Client: The target is a GatB/YqeY domain-containing protein from Eubacteriales: MKSKDKFRASNINMARAAVLQAEKVDNRTLDDEEVVEILSREVKRRKEAIAEFEKGNRQDLVEQTKSEIEILLEYLPKQLTEEEIADIVQQVVYETGANSIRDMGKVMSAAMSKLKGCADGTLVSLIVKQHLS

The starting minibinder is: SNNMSSRERRAFKRAFIKYVKDFIEKQPLNPVNREILELMLREFIKMDPDDPDLLSAALSLYLYMKFVAKQIEDQELLRAANAAGGGGAAAALQ

The predicted pose of the binder on its target:
Amino acid sequence: MKSKDKFRASNINMARAAVLQAEKVDNRTLDDEEVVEILSREVKRRKEAIAEFEKGNRQDLVEQTKSEIEILLEYLPKQLTEEEIADIVQQVVYETGANSIRDMGKVMSAAMSKLKGCADGTLVSLIVKQHLS
Amino acid sequence: SNNMSSRERRAFKRAFIKYVKDFIEKQPLNPVNREILELMLREFIKMDPDDPDLLSAALSLYLYMKFVAKQIEDQELLRAANAAGGGGAAAALQ
Repeated sequence: MKSKDKFRASNINMARAAVLQAEKVDNRTLDDEEVVEILSREVKRRKEAIAEFEKGNRQDLVEQTKSEIEILLEYLPKQLTEEEIADIVQQVVYETGANSIRDMGKVMSAAMSKLKGCADGTLVSLIVKQHLS
Repeated sequence: SNNMSSRERRAFKRAFIKYVKDFIEKQPLNPVNREILELMLREFIKMDPDDPDLLSAALSLYLYMKFVAKQIEDQELLRAANAAGGGGAAAALQ
């Protein structure tokens, strides 16, 4: 539909503007990892907004925001399921020799390096805590 | 240099605990991060200053604080973007 195409184009322009603004501040071209980080922030922002729109009974904005997320995800690595994240976390815990919550920071550092752009950091934190508790 | 004395370890532990407590008290932590940092700090407080893993545990706690600080910074950037063009983001989609 034409309105879906216009909506998609508008969302791509917003994502591009966020990237261009970051390039302007740093006066350089961003690499792929930095672009993924920026776009991941744009997705997270919209997920948080859905919760607020649901509280306000704004189902129209909830549906619009979900469509925006769908478009942004096309330009990001495939998002991992909770089970896939847990598998990677378990591998990291094994590789680091972690065995308690004291090791949380080193596990998180290694896990986020493997999961950058593919998983929400707070969700990863919860899963790591469960493995180290 | 190579090894810290027991006195140096106790001084470091005291100073680091104060640093972590200050971070927990002053930063806008979400409930998940608050719980994790408080658990990590509680376990660090229990450690013997002469435990060979003291510095490794401190590094791990510091790394988690840096992860949390990064999340807070990202949230502040997101709020600034929304204030500057957040309502404008919805309006730009009109």

Consultant: Every structure and every gain, loss or tie described here is computed, not measured.

Client: How does the binder fare with E43N/A92V?

Consultant: Computed binding goes down sharply. In the starting binder, E43 on helix 2 lies against target I101 and R102, while A92 on helix 4 makes a backbone hydrogen bond with target S10. The mutant cannot be placed reliably, and either the lost charge or valine's extra bulk could be responsible.

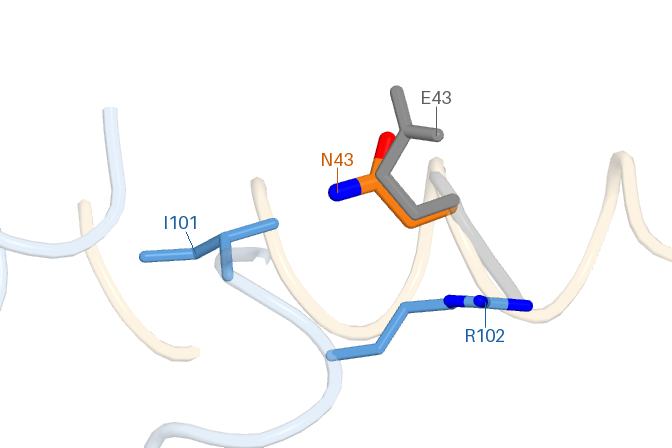
E43N beside target I101 and R102, with the old side chain gray, the new one orange and target residues blue. Here and below, any dashes link polar atoms that lie close in one sampled model; the discussion ignores those that don't recur across predictions.

Client: What about V32K?

Consultant: It is expected to reduce affinity greatly. V32, on binder helix 2, rests against target T122 and L126, and with lysine no dependable complex emerges. A long, charged side chain probably suits this largely nonpolar contact poorly.

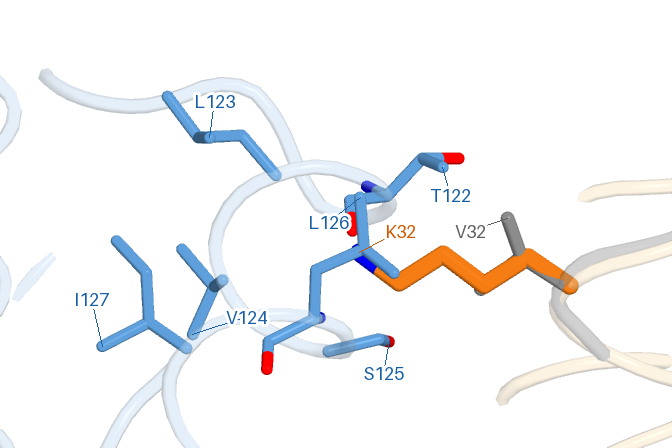
V32K with target T122, S125 and L126.

Client: And F67H/N82T?

Consultant: Predicted binding falls steeply. On binder helix 3, F67 sits against target M108, M112 and G121, and N82 hydrogen-bonds to target R45. The mutant's placement is uncertain. Histidine may be too polar for the methionines, or threonine too short to reach the arginine.

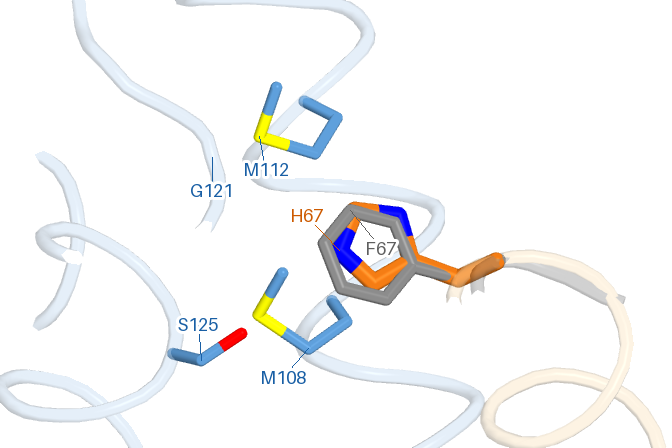
F67H with target M108, M112 and G121.

Client: What does L59E do?

Consultant: Computed binding goes up greatly, making this mutant the incumbent, the design that further substitutions build on and are compared with. Neither leucine nor glutamate at this helix 3 position keeps steady contact with the target, so contacts don't explain the gain. Longer-range attraction to the target's many basic residues is one possibility.

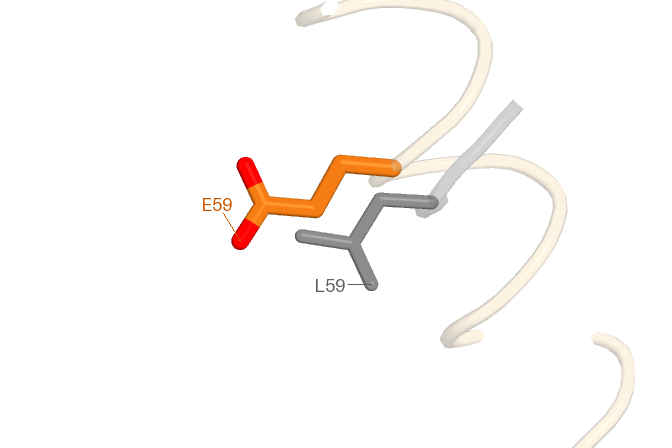
L59E, with no target residue near enough to draw.

Client: How about A57Y/Q75V?

Consultant: The pair is expected to reduce affinity substantially. On helix 3, tyrosine presses against target R102, which alanine only grazes, while valine gives up glutamine's faint contact with target K44. The binder shifts: its L39 meets target I101, but its E43 leaves target I101 and R102, and its Y64 leaves target G105. Accommodating the ring may cost more than it brings, though neither substitution is tested alone.

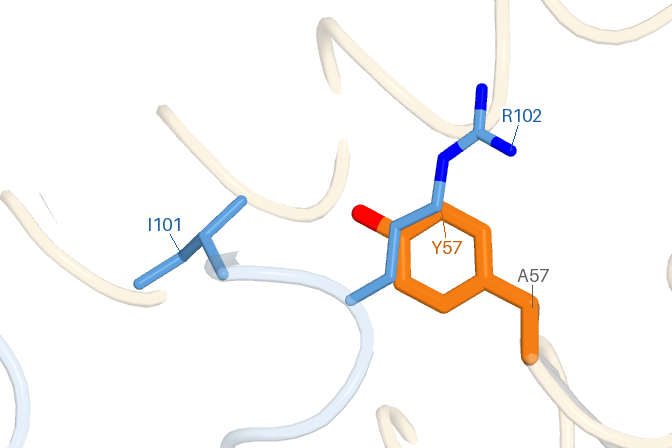
A57Y with target I101 and R102.

Client: And D22E/Q75E?

Consultant: Computed binding is essentially unchanged, so the incumbent stays. Position 22, on binder helix 1, has no lasting target contact either way. Binder E75 trades a glancing contact with target K44 for a salt bridge to target R41, which shows that a new ion pair need not bring a net gain.

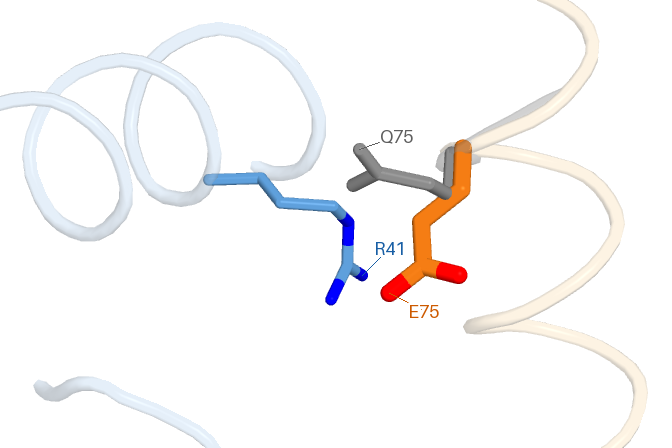
Q75E with target R41.

Client: What happens with S60H?

Consultant: Predicted affinity drops a long way. Binder S60, on helix 3, hydrogen-bonds to the target backbone along R102 to K106. Histidine loses those bonds and merely leans on target K106. Binder L63 and Y64 also part from target K106 and G105, although binder L39 reaches target K129. Serine's small hydroxyl seems to fit against the backbone where a ring cannot.

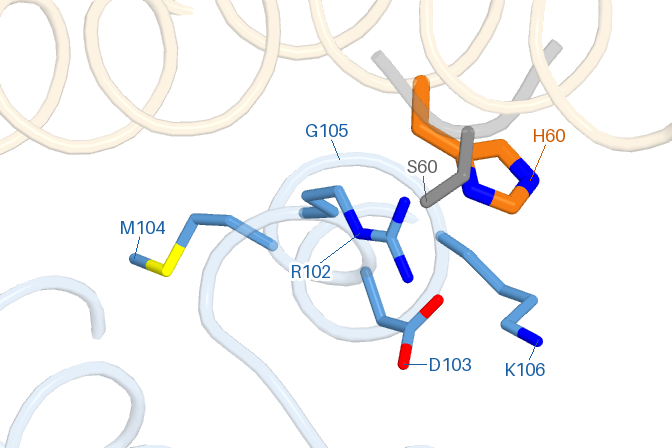
S60H with target R102 through K106.

Client: And D74E?

Consultant: Computed binding holds level, and the substitution is not kept. D74, on binder helix 3, forms a salt bridge with target R41 while lying near the like-charged target E37. With the longer glutamate, the binder shifts and the bridge disappears, but the like charge remains close. That bridge apparently contributes little on balance.

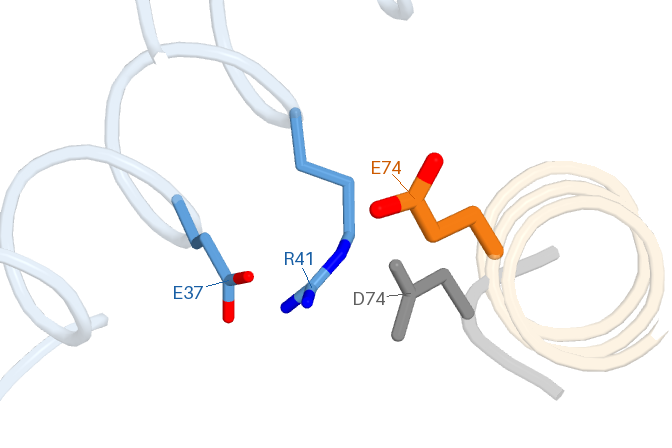
D74E with target E37 and R41.

Client: What about I36N/M47D?

Consultant: A large loss of affinity is expected. I36, on binder helix 2, nestles against target M104, S125 and K129, which asparagine hardly reaches. In a binder loop, D47 replaces methionine's packing against target R102 with a salt bridge. The binder moves, and its E43, L63 and Y64 shed contacts. Lost hydrophobic packing is a plausible cause, but the two effects cannot be separated.

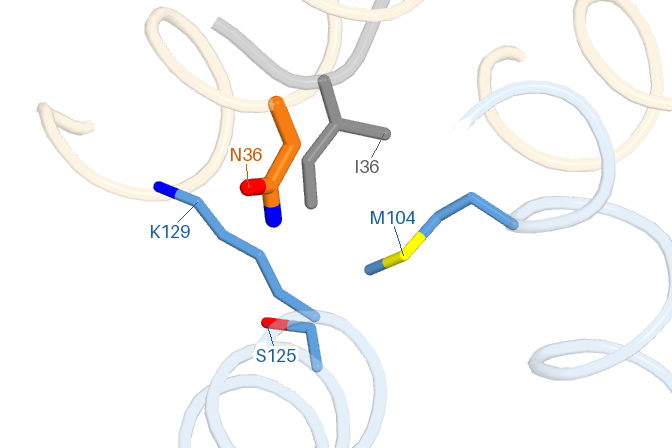
I36N with target M104, S125 and K129.

Client: How does V32L/L78N fare?

Consultant: It is expected to enhance affinity, and both substitutions join L59E in the incumbent. Binder L32 stays hydrophobic and keeps target L126 while leaving T122. On helix 3, N78 lies against target R45, as leucine does. The binder resettles: its M40 and A81 gain packing with target I101 and R45 respectively, its I36 leaves target S125, and its K70 nears the like-charged target R41. Either substitution could drive the gain.

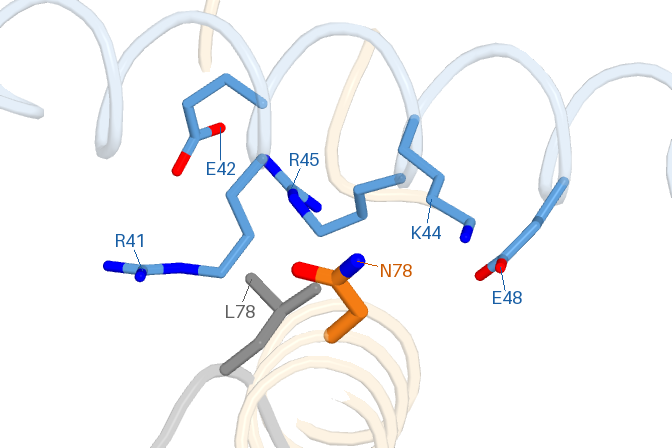
L78N with target R41, K44, R45 and E48.

Client: And Q71E/L93K?

Consultant: Predicted binding stays about the same, so neither is adopted. On helix 3, E71 preserves glutamine's hydrogen bond to target T122, also bonds to that residue's backbone, and forms a salt bridge with target K44. On helix 4, K93 loses leucine's marginal contact with target S10 and E68. The cost of stripping water from glutamate may offset its new bonds.

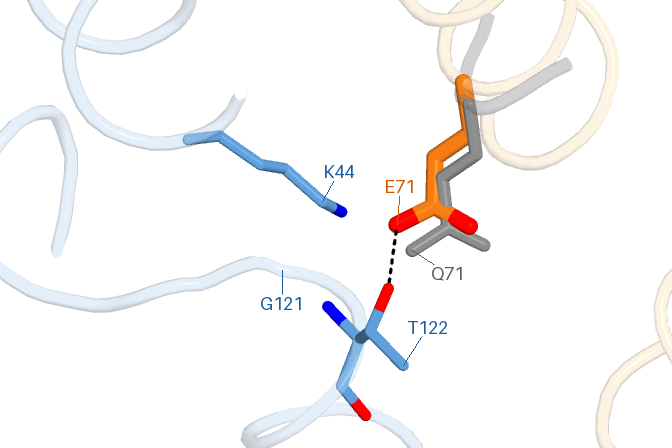
Q71E with target K44, G121 and T122.

Client: What does A89V do?

Consultant: It makes no appreciable difference to computed binding, and the incumbent stands. Its A89, on helix 4, has no persistent target contact, whereas valine reaches target A49, E52 and F53. Extra packing there appears to be worth little.

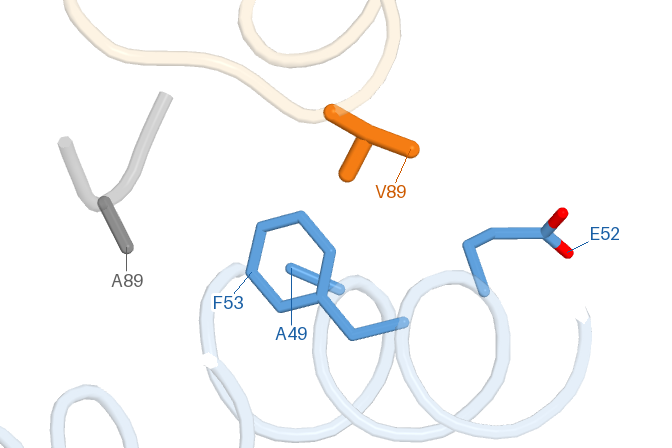
A89V with target A49, E52 and F53.

Client: How about E43D/L63A?

Consultant: Affinity is expected to hold steady, and the pair is set aside. Binder D43 stays against target R102 and adds a salt bridge, while binder A57 also meets that arginine. On helix 3, A63 keeps leucine's contact with target G105 but loses K106. Both changes may be mild, or they may cancel.

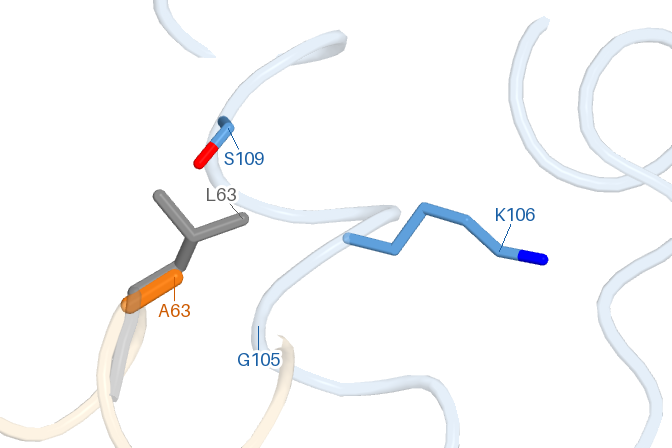
L63A with target G105, K106 and S109.

Client: And M40I/F67P?

Consultant: Computed binding goes down drastically. In the incumbent, M40 on helix 2 covers target I101 and M104, and F67 covers target M108 and G121. No trustworthy arrangement is found for the mutant. Proline removes the aromatic ring and probably disturbs helix 3, though branched isoleucine may also fit worse than flexible methionine.

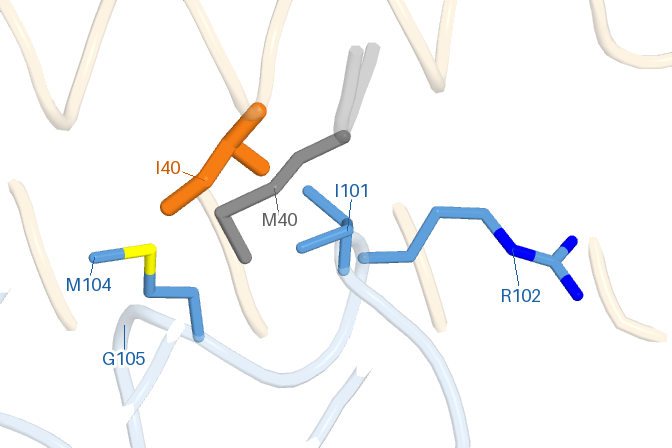
M40I with target I101 and M104.

Client: What happens with L39D/E43R?

Consultant: This mutant is expected to reduce affinity severely. Binder L39 and E43, on helix 2, touch target I101 and R102 respectively, and neither replacement holds a contact. The binder shifts, and its A81 leaves target R45. Aspartate beside a hydrophobic residue and arginine beside another arginine are both likely mismatches.

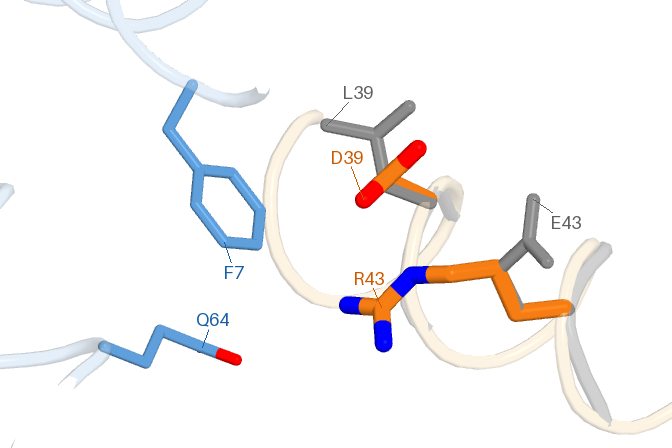
L39D/E43R with target F7 and Q64.

Client: And N82D/A89R?

Consultant: Predicted binding is roughly even, leaving the incumbent in place. Binder D82 exchanges asparagine's hydrogen bond and packing with target R45 for a salt bridge. Binder R89 touches target A49 but brings positive charge near that same arginine, which binder A81 no longer contacts. Attraction and repulsion may balance.

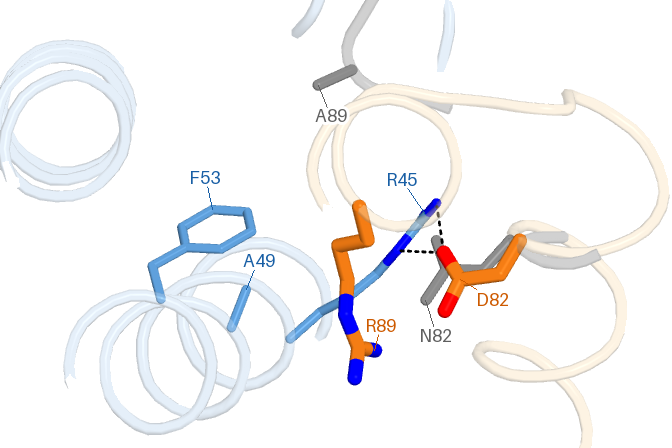
N82D/A89R with target R45, A49 and F53.

Client: What about S60Y?

Consultant: Computed binding falls far below the incumbent's. Tyrosine still lies against target D103 and K106, but serine's hydrogen bonds to the target backbone vanish, and binder Y64 loses target G105. Tyrosine's hydroxyl presumably sits too far out to stand in for serine's.

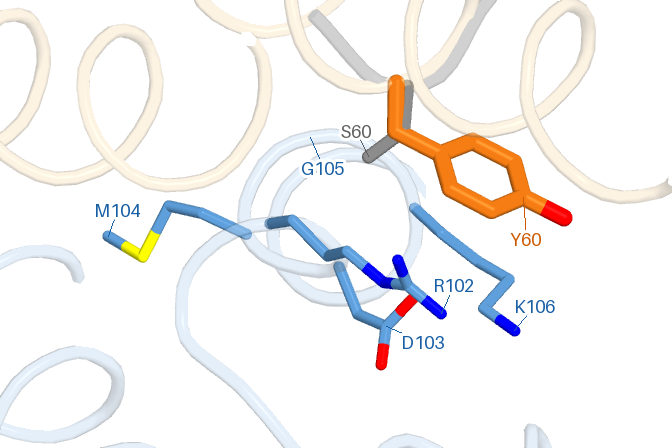
S60Y with target R102 through K106.

Client: And D51W/S60W?

Consultant: Expected affinity is much lower. D51, in a binder loop, only brushes target R102, whereas binder S60 bonds to the backbone of target R102, G105 and K106. The mutant has no reliable binding position. Given the histidine and tyrosine results, W60 is the likelier cause, though W51 may contribute.

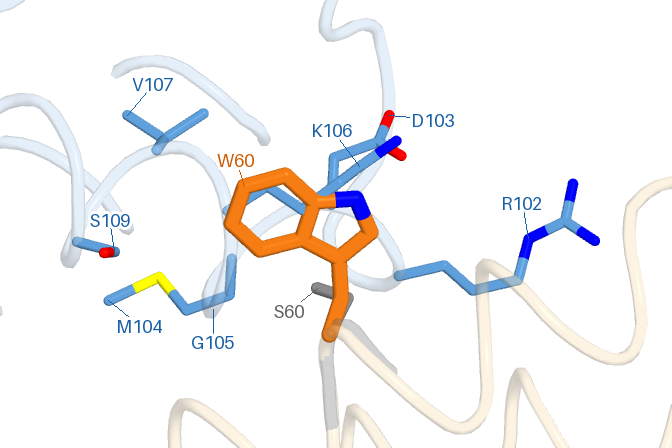
S60W with target R102 through V107 and S109.

Client: Which design comes out best?

Consultant: The one carrying V32L/L59E/L78N, whose predicted binding is far above the start's, with a confidently modelled interface: SNNMSSRERRAFKRAFIKYVKDFIEKQPLNPLNREILELMLREFIKMDPDDPDLLSAAESLYLYMKFVAKQIEDQELNRAANAAGGGGAAAALQ

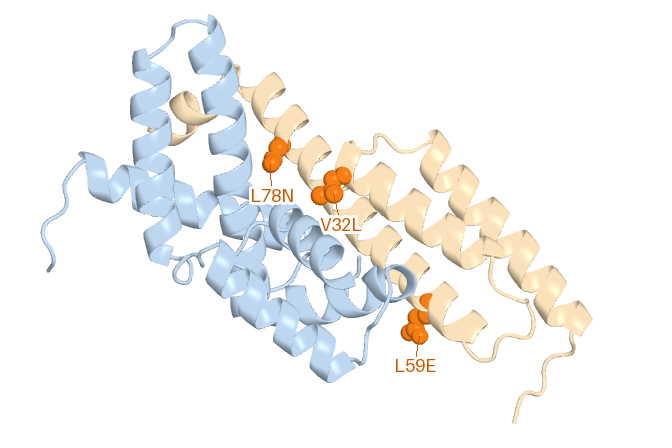
The whole complex, with the target pale blue, the binder pale orange and V32L/L59E/L78N as orange spheres.

Client: So what does this target want from a binder?

Consultant: The predictions favor a small hydrogen-bonding side chain, serine, at binder position 60, against the target backbone around R102 to K106. They also favor glutamate over leucine at position 59, despite its lack of steady contact.

Around these, they favor hydrophobic packing. On helix 2, binder L32 meets target L126, and binder I36, L39 and M40 cover target I101 and M104. On helix 3, the aromatic Y64 and F67 cover the patch around target M108. Much of this rests on modelled contacts and paired substitutions, so individual contributions are uncertain.

Acidic or polar binder residues face the target's basic ones: E35 meets target K129, an acid at 43 meets target R102, and N78 and N82 meet target R45. Mutants that add salt bridges or helix 4 packing, however, show no computed gain.

The predictions argue most clearly against rings at binder position 60 and lysine at 32. More tentatively, they disfavor polar replacements at 36, 39 and 67, proline within helix 3, and positive charge facing target R102.